Q: How can a small helical protein cover a surface where aromatic and aliphatic side chains lie among charged groups, burying the greasy parts without stranding the polar ones? That is the problem posed by this site on an antitoxin SocA-like Panacea domain-containing protein from Bifidobacteriaceae.

Target sequence: MTTSLDIAAWLVSHHGNNASLSNLSLNKLCYFAQVTALSTDGKTLFDDDIQAWEYGPVCPAVYHAYKHYGRLPVRAPESHVPTLSERENRIMEKTWEKYGWLSPFDLVRLSHRKGCAWSKTYKAGENATISPQLILDSDDVKGFDASATFAHAVIETKARYSNTLRLLEDS

Starting binder, a 74-residue minibinder: MTFLEKLKEFEKEIEDLSPDELFESYDELFELYQKYLKNGVKSEEEEEEFVMIFLQLALIQNAFDNKAFEKRYR

Co-folded model of the target and the binder:
Amino acid sequence: MTTSLDIAAWLVSHHGNNASLSNLSLNKLCYFAQVTALSTDGKTLFDDDIQAWEYGPVCPAVYHAYKHYGRLPVRAPESHVPTLSERENRIMEKTWEKYGWLSPFDLVRLSHRKGCAWSKTYKAGENATISPQLILDSDDVKGFDASATFAHAVIETKARYSNTLRLLEDS
Amino acid sequence: MTFLEKLKEFEKEIEDLSPDELFESYDELFELYQKYLKNGVKSEEEEEEFVMIFLQLALIQNAFDNKAFEKRYR
Repeated sequence: MTTSLDIAAWLVSHHGNNASLSNLSLNKLCYFAQVTALSTDGKTLFDDDIQAWEYGPVCPAVYHAYKHYGRLPVRAPESHVPTLSERENRIMEKTWEKYGWLSPFDLVRLSHRKGCAWSKTYKAGENATISPQLILDSDDVKGFDASATFAHAVIETKARYSNTLRLLEDS
Repeated sequence: MTFLEKLKEFEKEIEDLSPDELFESYDELFELYQKYLKNGVKSEEEEEEFVMIFLQLALIQNAFDNKAFEKRYR
């Protein structure tokens, strides 16, 4: 049975060299992989616990396995890299396309939106479980406005000033 | 106050904010950022303000990341 650690190991092995994955973003991507599974066919991707912490949803198994990286990019999986099923691979491809380009800030900010499962679960001082049914009934499965993300703002601002910088360098 | 001094002062103001306070500050600044993005920048003064707003958004993300790694998510 696929676990949250399996999903984390898969993300690092497939994207860790091309994307700057942090332990924070890796954990949030595991959460959004579960969101993607539930939004796709109503079934979980993994049955491991997801909890509501102050800084967003957390898969505790992934947190404990990867926290030693601190701020450094995650370079290698901390567990066995699984062979995913055809269903699981499709879910992971959708997850990466939709969420893989977002910053950790964007991912947590999305989870903190009113109507999302974290917001309905979080209580200070508790690490309450976020149920799969609550995710399915939440605004998490309804998507988000990509133009409202910081990652998009970075792309737009770099595009606007990149031509000016090139012109100055060529003169 | 210089451009850089304004940034340093802003960074200090936000360094101890909670996630929800950072998100609120982000939302307010992002609304201004989007107005410039849609309407265009019409003067050197407006260009400086647009760049300042973008850098302040980046500082909010950085303050968030610092706390996330050092406190609850660690």

A: It needs to match both shape and chemistry, and here it approaches mainly with its second and third helices. All the structures and outcomes that follow are computed, not measured. Each round edits the running best, initially the starting binder, and is judged against it.

Q: What does N66W do in the first round?

A: It gives a poorer predicted binder and is dropped. Asn66, on the binder's third helix, hydrogen-bonds to the target's Arg71. Tryptophan rests against that arginine instead, which seems not to repay the lost bond.

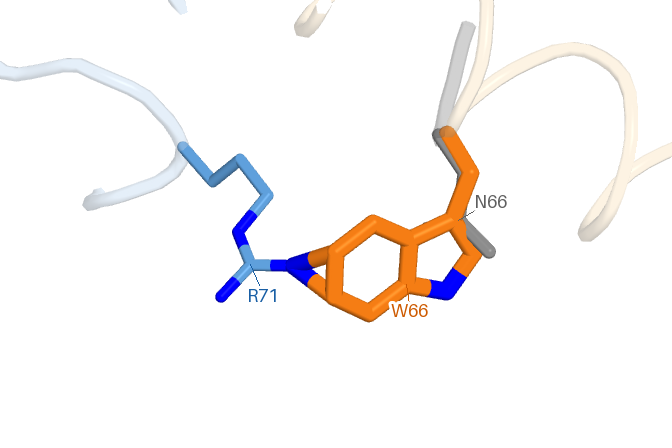
N66W beside the target's Arg71, with the old side chain in gray, the new one in orange and target residues in blue. The close-ups each come from a single predicted structure, whose polar contacts are dashed; the discussion ignores those that don't recur across predictions.

Q: And Q34F, on the second helix?

A: Predicted binding is about the same, so the running best stands. Glutamine only grazes the target's Ser147, and phenylalanine does no more. The ring apparently finds little to bury itself against.

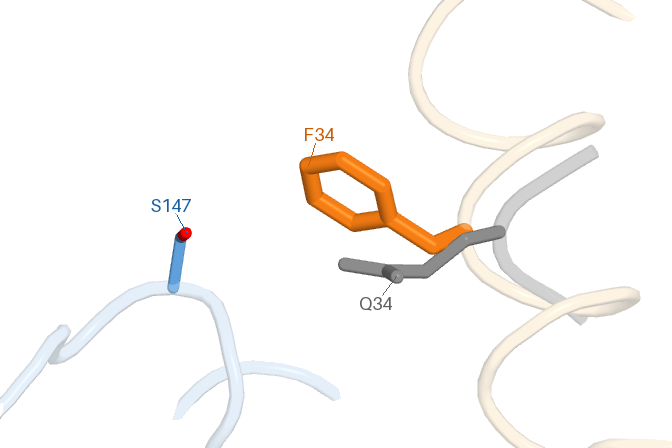
Q34F near the target's Ser147.

Q: How does F23M fare?

A: The calculation has no clear preference, and Phe23 stays. From the binder's second helix, this ring lies against the target's Phe105, Val108, Arg109 and His112. Flexible, nonpolar methionine reaches all but Val108, which seems adequate in this setting, although the binder's Ile60 also loses touch with the target's Phe105.

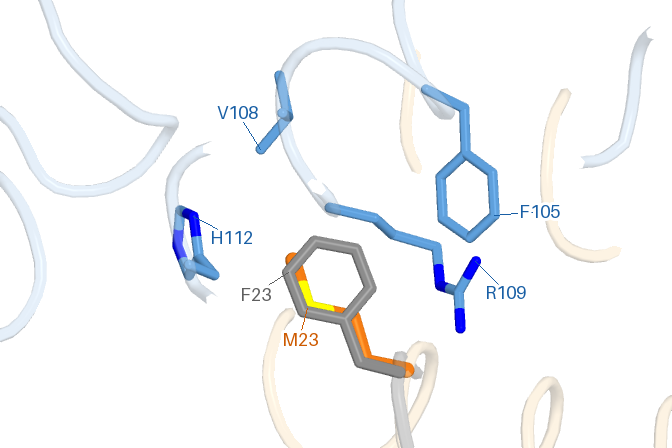
F23M among the target's Phe105, Val108, Arg109 and His112.

Q: What about F64L, on the third helix?

A: It is expected to reduce affinity and is not kept. Both side chains meet the target's Tyr55, Phe105 and Val108, so the contacts alone do not explain this. A broad, flat ring may fill that aromatic patch more completely than leucine can.

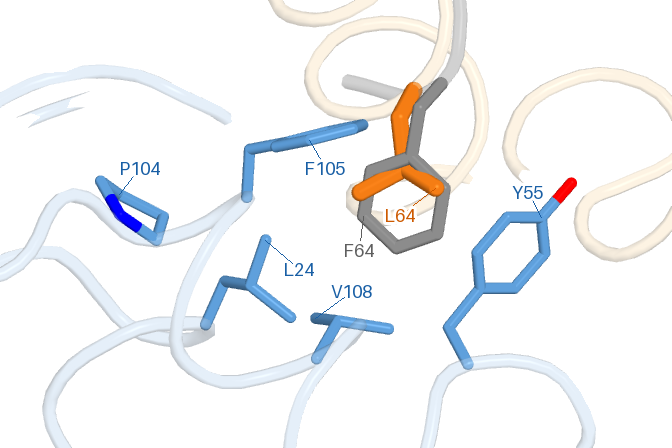
F64L with the target's Tyr55, Phe105, Val108 and neighboring residues.

Q: How does L57Y compare?

A: The calculation disfavors it, so Leu57 remains. Either residue sits against the target's Phe150, but with tyrosine the binder's Ala58 loses that ring, and its Phe54 loses the target's Ala153. Despite new hydrogen bonds from the binder's Tyr26 to the target backbone, the extra bulk probably unsettles the third helix.

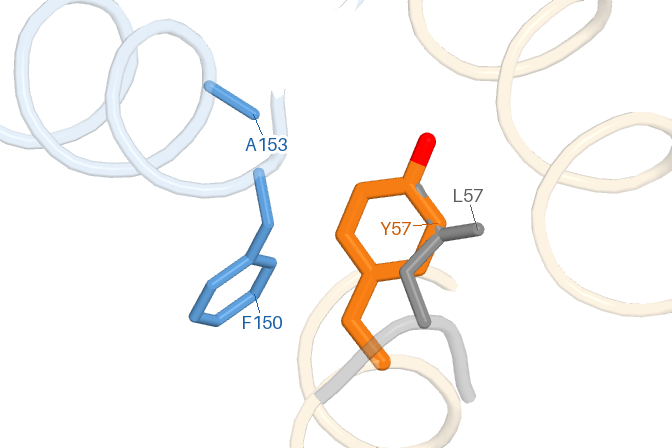
L57Y beside the target's Phe150 and Ala153.

Q: What comes of A68L+E70W?

A: The pair makes a poorer predicted binder and is set aside. Late in the binder's third helix, Ala68 touches the target's Tyr55, and leucine extends this to Leu24. Position 70 has no lasting contact as glutamate or tryptophan. Crowding or an exposed greasy ring could be the cost, but the edits cannot be separated.

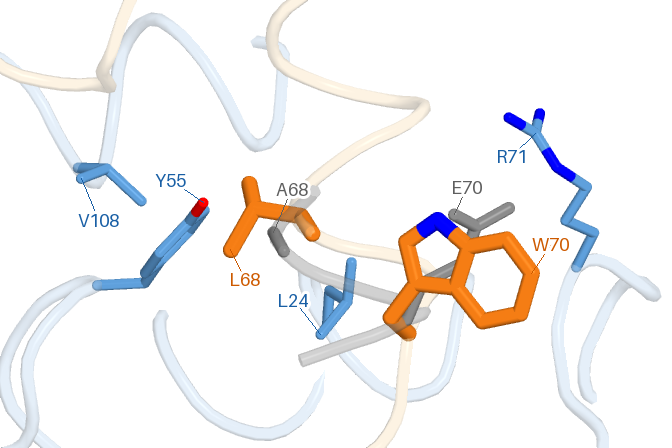
A68L+E70W with the target's Leu24, Tyr55, Arg71 and Val108.

Q: What happens with Q34N?

A: This edit is expected to enhance affinity, and it enters the running best. The shorter amide gives up even the faint touch on the target's Ser147. Elsewhere, the binder's Tyr26 gains a hydrogen bond to the backbone of the target's Ala148, while the binder's Phe50 and Arg74 reach the target's Arg160 and Trp53, respectively. Any benefit looks indirect, perhaps a small change in how the helices settle.

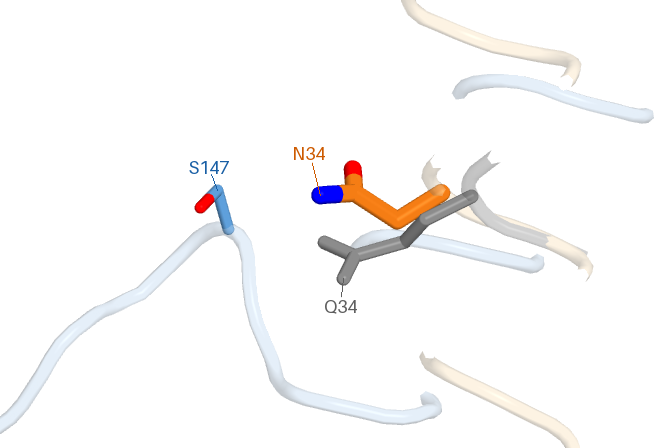
Q34N near the target's Ser147.

Q: And D20E+Y26L, both on the second helix?

A: The result is a far poorer predicted binder, and neither edit is kept. The binder's Tyr26 lies against the target's Phe105, Arg109 and Phe150 and hydrogen-bonds to the backbone from Ala148 to Phe150. Leucine, with no hydroxyl, retains only Phe105 and Arg109. At binder position 20, glutamate loses aspartate's slight contact with the target's His112. Losing tyrosine is the likelier cause, though this round does not isolate it.

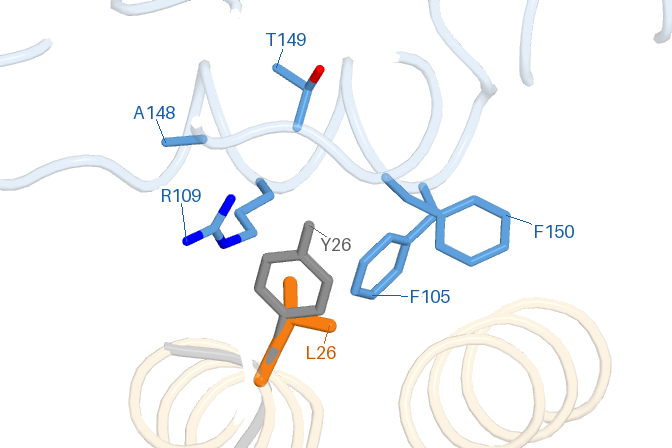
Y26L with the target's Phe105, Arg109, Ala148, Thr149 and Phe150.

Q: What is the outcome of P19R+Y73L?

A: It is disfavored by the calculation and goes no further. On the binder's second helix, Pro19 rests on the target's Glu54 and Tyr55. Arginine keeps Tyr55, hydrogen-bonds to the Glu54 backbone and reaches His112. In the binder's tail, Tyr73 contacts the target's Asn23 and Leu24 and bonds to the Gly70 backbone, whereas leucine merely brushes Tyr63. The losses in the tail may outweigh the gains at position 19.

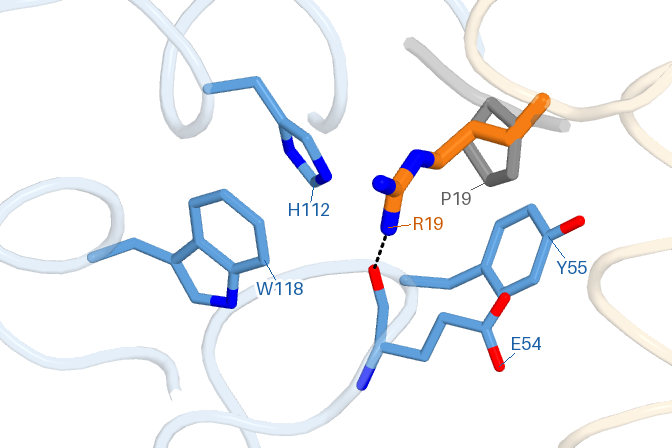
P19R with the target's Glu54, Tyr55, His112 and Trp118.

Q: What does Y26D do?

A: It is expected to reduce affinity, so Tyr26 stays. Aspartate forms a salt bridge with the target's Arg109 and still touches Phe105, but loses Phe150 and the backbone hydrogen bonds. Like leucine, it seems too short to do tyrosine's job of pairing a ring with a far-reaching hydroxyl.

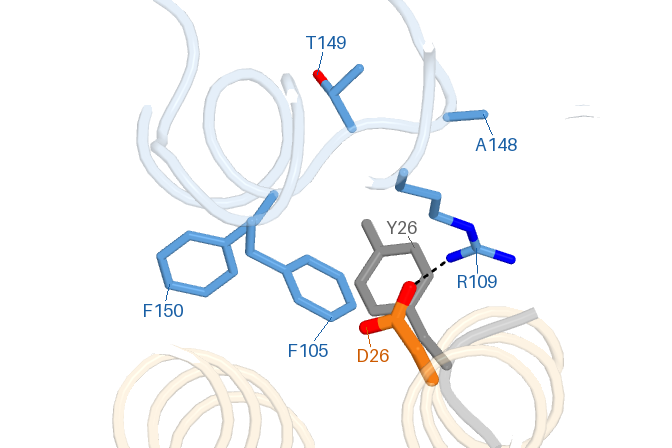
Y26D with the target's Phe105, Arg109, Ala148, Thr149 and Phe150.

Q: How about F69Y, late in the third helix?

A: Expected affinity is essentially unchanged, and the edit is not adopted. Both rings lie on the target's Gly70 and Arg71, and the hydroxyl adds a hydrogen bond to Ser22. Such a bond may only replace one with water.

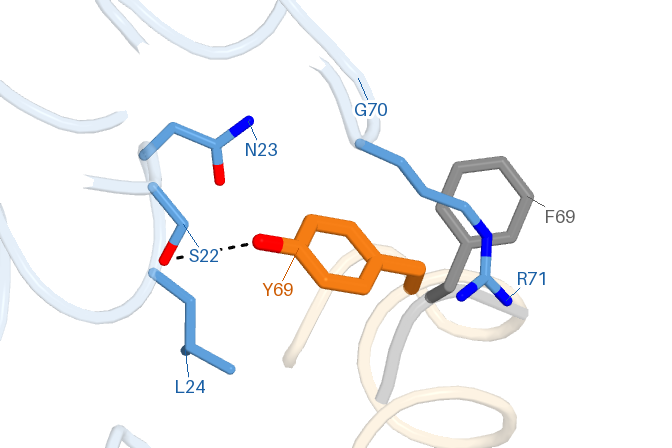
F69Y with the target's Ser22, Gly70, Arg71 and neighboring residues.

Q: Where does N66E leave things?

A: It yields a poorer predicted binder, leaving Asn66 in place. The hydrogen bond to the target's Arg71 becomes a salt bridge, but the binder's Tyr26 loses its bond to the target's Ala148, and the binder's Arg74 leaves the target's Trp53. Together with the tryptophan result, this suggests that a small neutral amide suits the spot better.

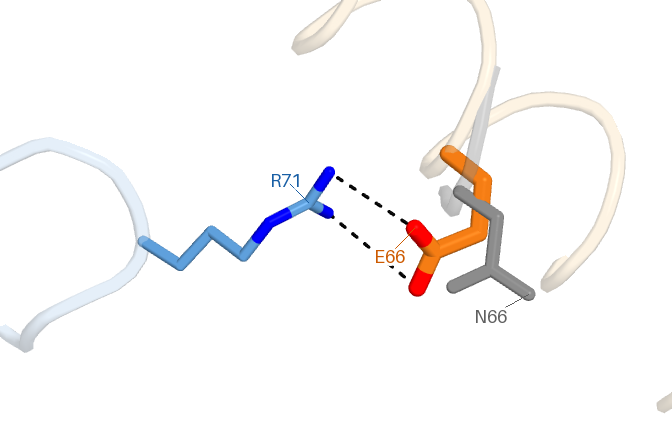
N66E beside the target's Arg71.

Q: And F23Y+D27E?

A: The calculation strongly disfavors the pair, which is discarded. Tyrosine at binder position 23 keeps the target's Phe105, Arg109 and His112 but loses Val108. A helical turn away, glutamate preserves aspartate's salt bridge to Arg109. The added hydroxyl or the longer acid could strain a close fit, and neither can be singled out.

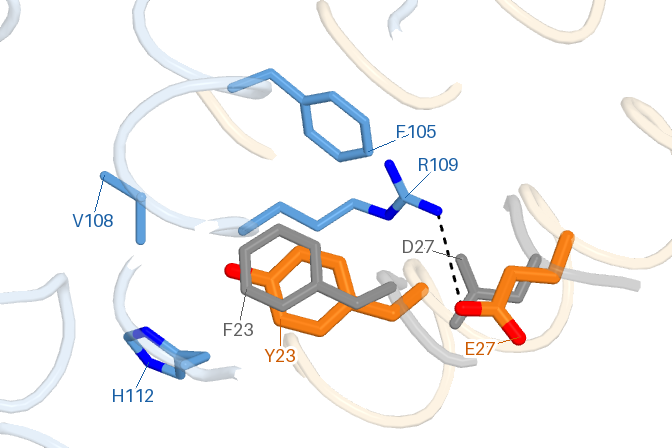
F23Y+D27E with the target's Phe105, Val108, Arg109 and His112.

Q: What follows from F54L?

A: A large reduction in affinity is expected, so Phe54 is retained. From the binder's third helix, it sits against the target's Phe150, Ala153, Val154 and Thr157. Leucine touches the same residues but presumably leaves part of the space unfilled. The binder's Phe23, Tyr26 and Phe50 also lose contacts, suggesting a wider shift.

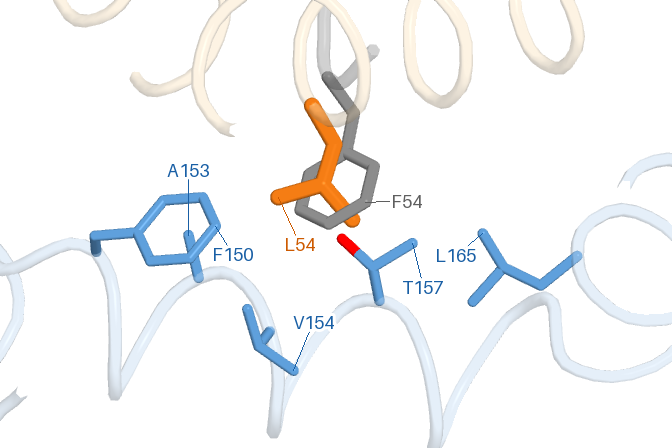
F54L among the target's Phe150, Ala153, Val154, Thr157 and Leu165.

Q: What does F23M do now that the binder carries Asn34?

A: This time it is a poorer predicted binder, and it is left out. Methionine holds the target's Arg109 and His112 but misses Phe105 as well as Val108. The contacts that the binder's Tyr26 and Phe50 gained with Q34N also vanish. An edit tolerated in one sequence can evidently carry a cost in a close relative.

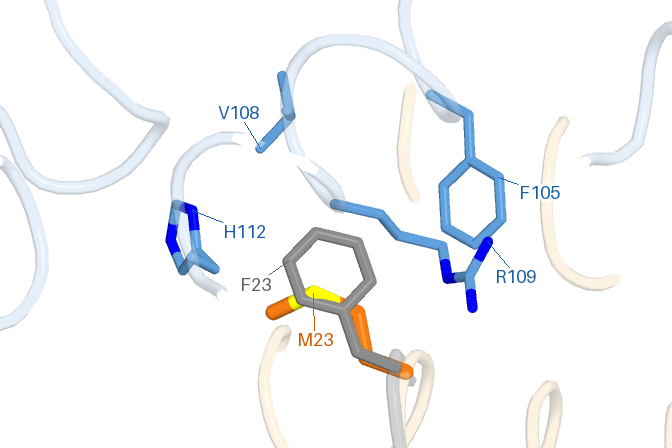
F23M with the target's Phe105, Val108, Arg109 and His112.

Q: How does P19K+F30S turn out?

A: It gives a better predicted binder, and both edits join Q34N in the running best. Lysine keeps proline's contact with the target's Tyr55, hydrogen-bonds to the Glu54 backbone, and both touches and bonds to His112. Farther along the second helix, serine only skims the target's Ser147 and Ala148, where phenylalanine rested on Ala148. The binder's Tyr33 and Asn34 gain bonds to the target backbone at Thr157 and Ser147, respectively. Lysine's reach may help, as may the room serine frees, but neither edit is tested alone.

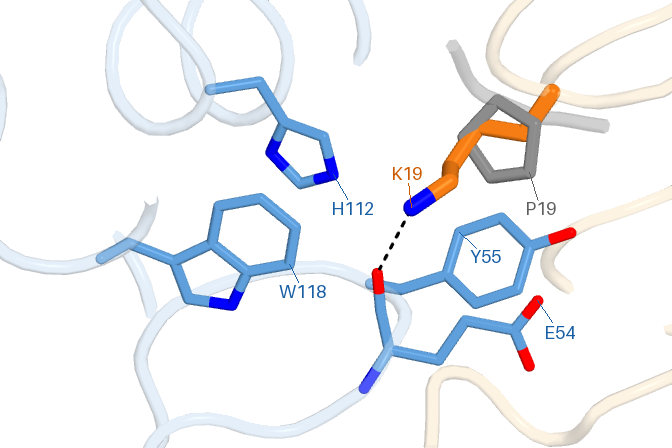
P19K with the target's Glu54, Tyr55, His112 and Trp118.

Q: What about F23W?

A: It is strongly disfavored by the calculation, so Phe23 remains. Tryptophan meets the target's Val108, Arg109 and His112 but not Phe105. The binder's Lys19 no longer lies against that histidine, and the new backbone bonds from binder residues Tyr33 and Asn34 disappear. The larger ring may push the second helix out of position.

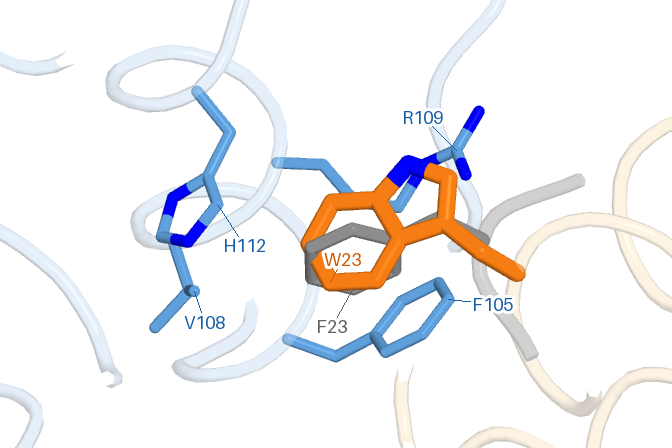
F23W with the target's Phe105, Val108, Arg109 and His112.

Q: And Q61Y, on the third helix?

A: The calculation rates it about level with the running best, which keeps Gln61. Tyrosine maintains contact with the target's Phe105 and Phe150 but gives up the hydrogen bond to Ser103, while the binder's Asp65 gains a salt bridge to the target's Arg71. These changes may roughly cancel.

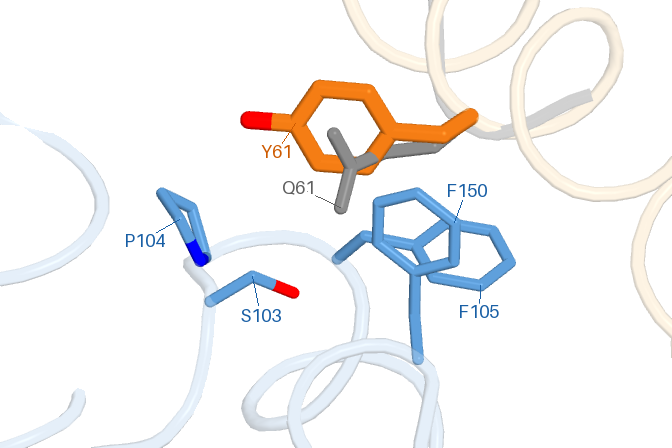
Q61Y with the target's Ser103, Pro104, Phe105 and Phe150.

Q: Which design is best overall?

A: The one carrying P19K+F30S+Q34N. It is a far better predicted binder than the starting design, and its interface is modelled with confidence.

Final sequence: MTFLEKLKEFEKEIEDLSKDELFESYDELSELYNKYLKNGVKSEEEEEEFVMIFLQLALIQNAFDNKAFEKRYR

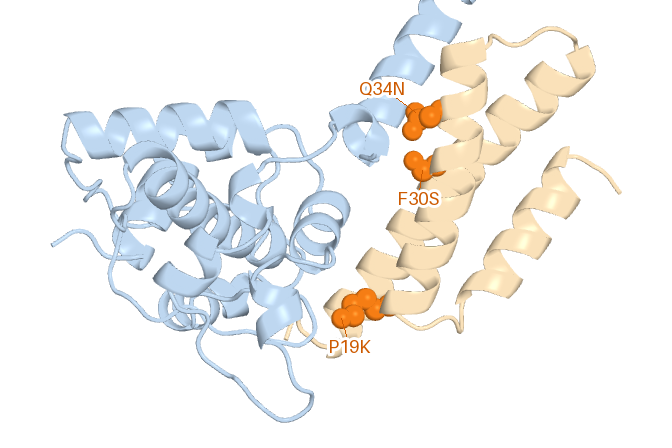
The whole final complex, with the target in pale blue, the binder in pale orange and the side chains that differ from the start as orange spheres.

Q: What does this target want from a binder?

A: The predictions favor phenylalanine at binder positions 23, 54 and 64, covering the target's surface around Phe105, Val108, Phe150 and Tyr55, with leucine at 57. They favor tyrosine at 26, where one side chain supplies both packing and hydrogen bonding to the target backbone.

Around that core, the preferred binder has Asp27 paired with the target's Arg109, Asn66 bonded to the target's Arg71, and a short amide at 34. Lys19 and Ser30 are favored as a pair. Binder positions 61 and 69 tolerate tyrosine without predicted gain.

The calculations argue against shrinking the core aromatics, enlarging positions 23 or 57, and assuming that a new salt bridge will make up for a lost fit.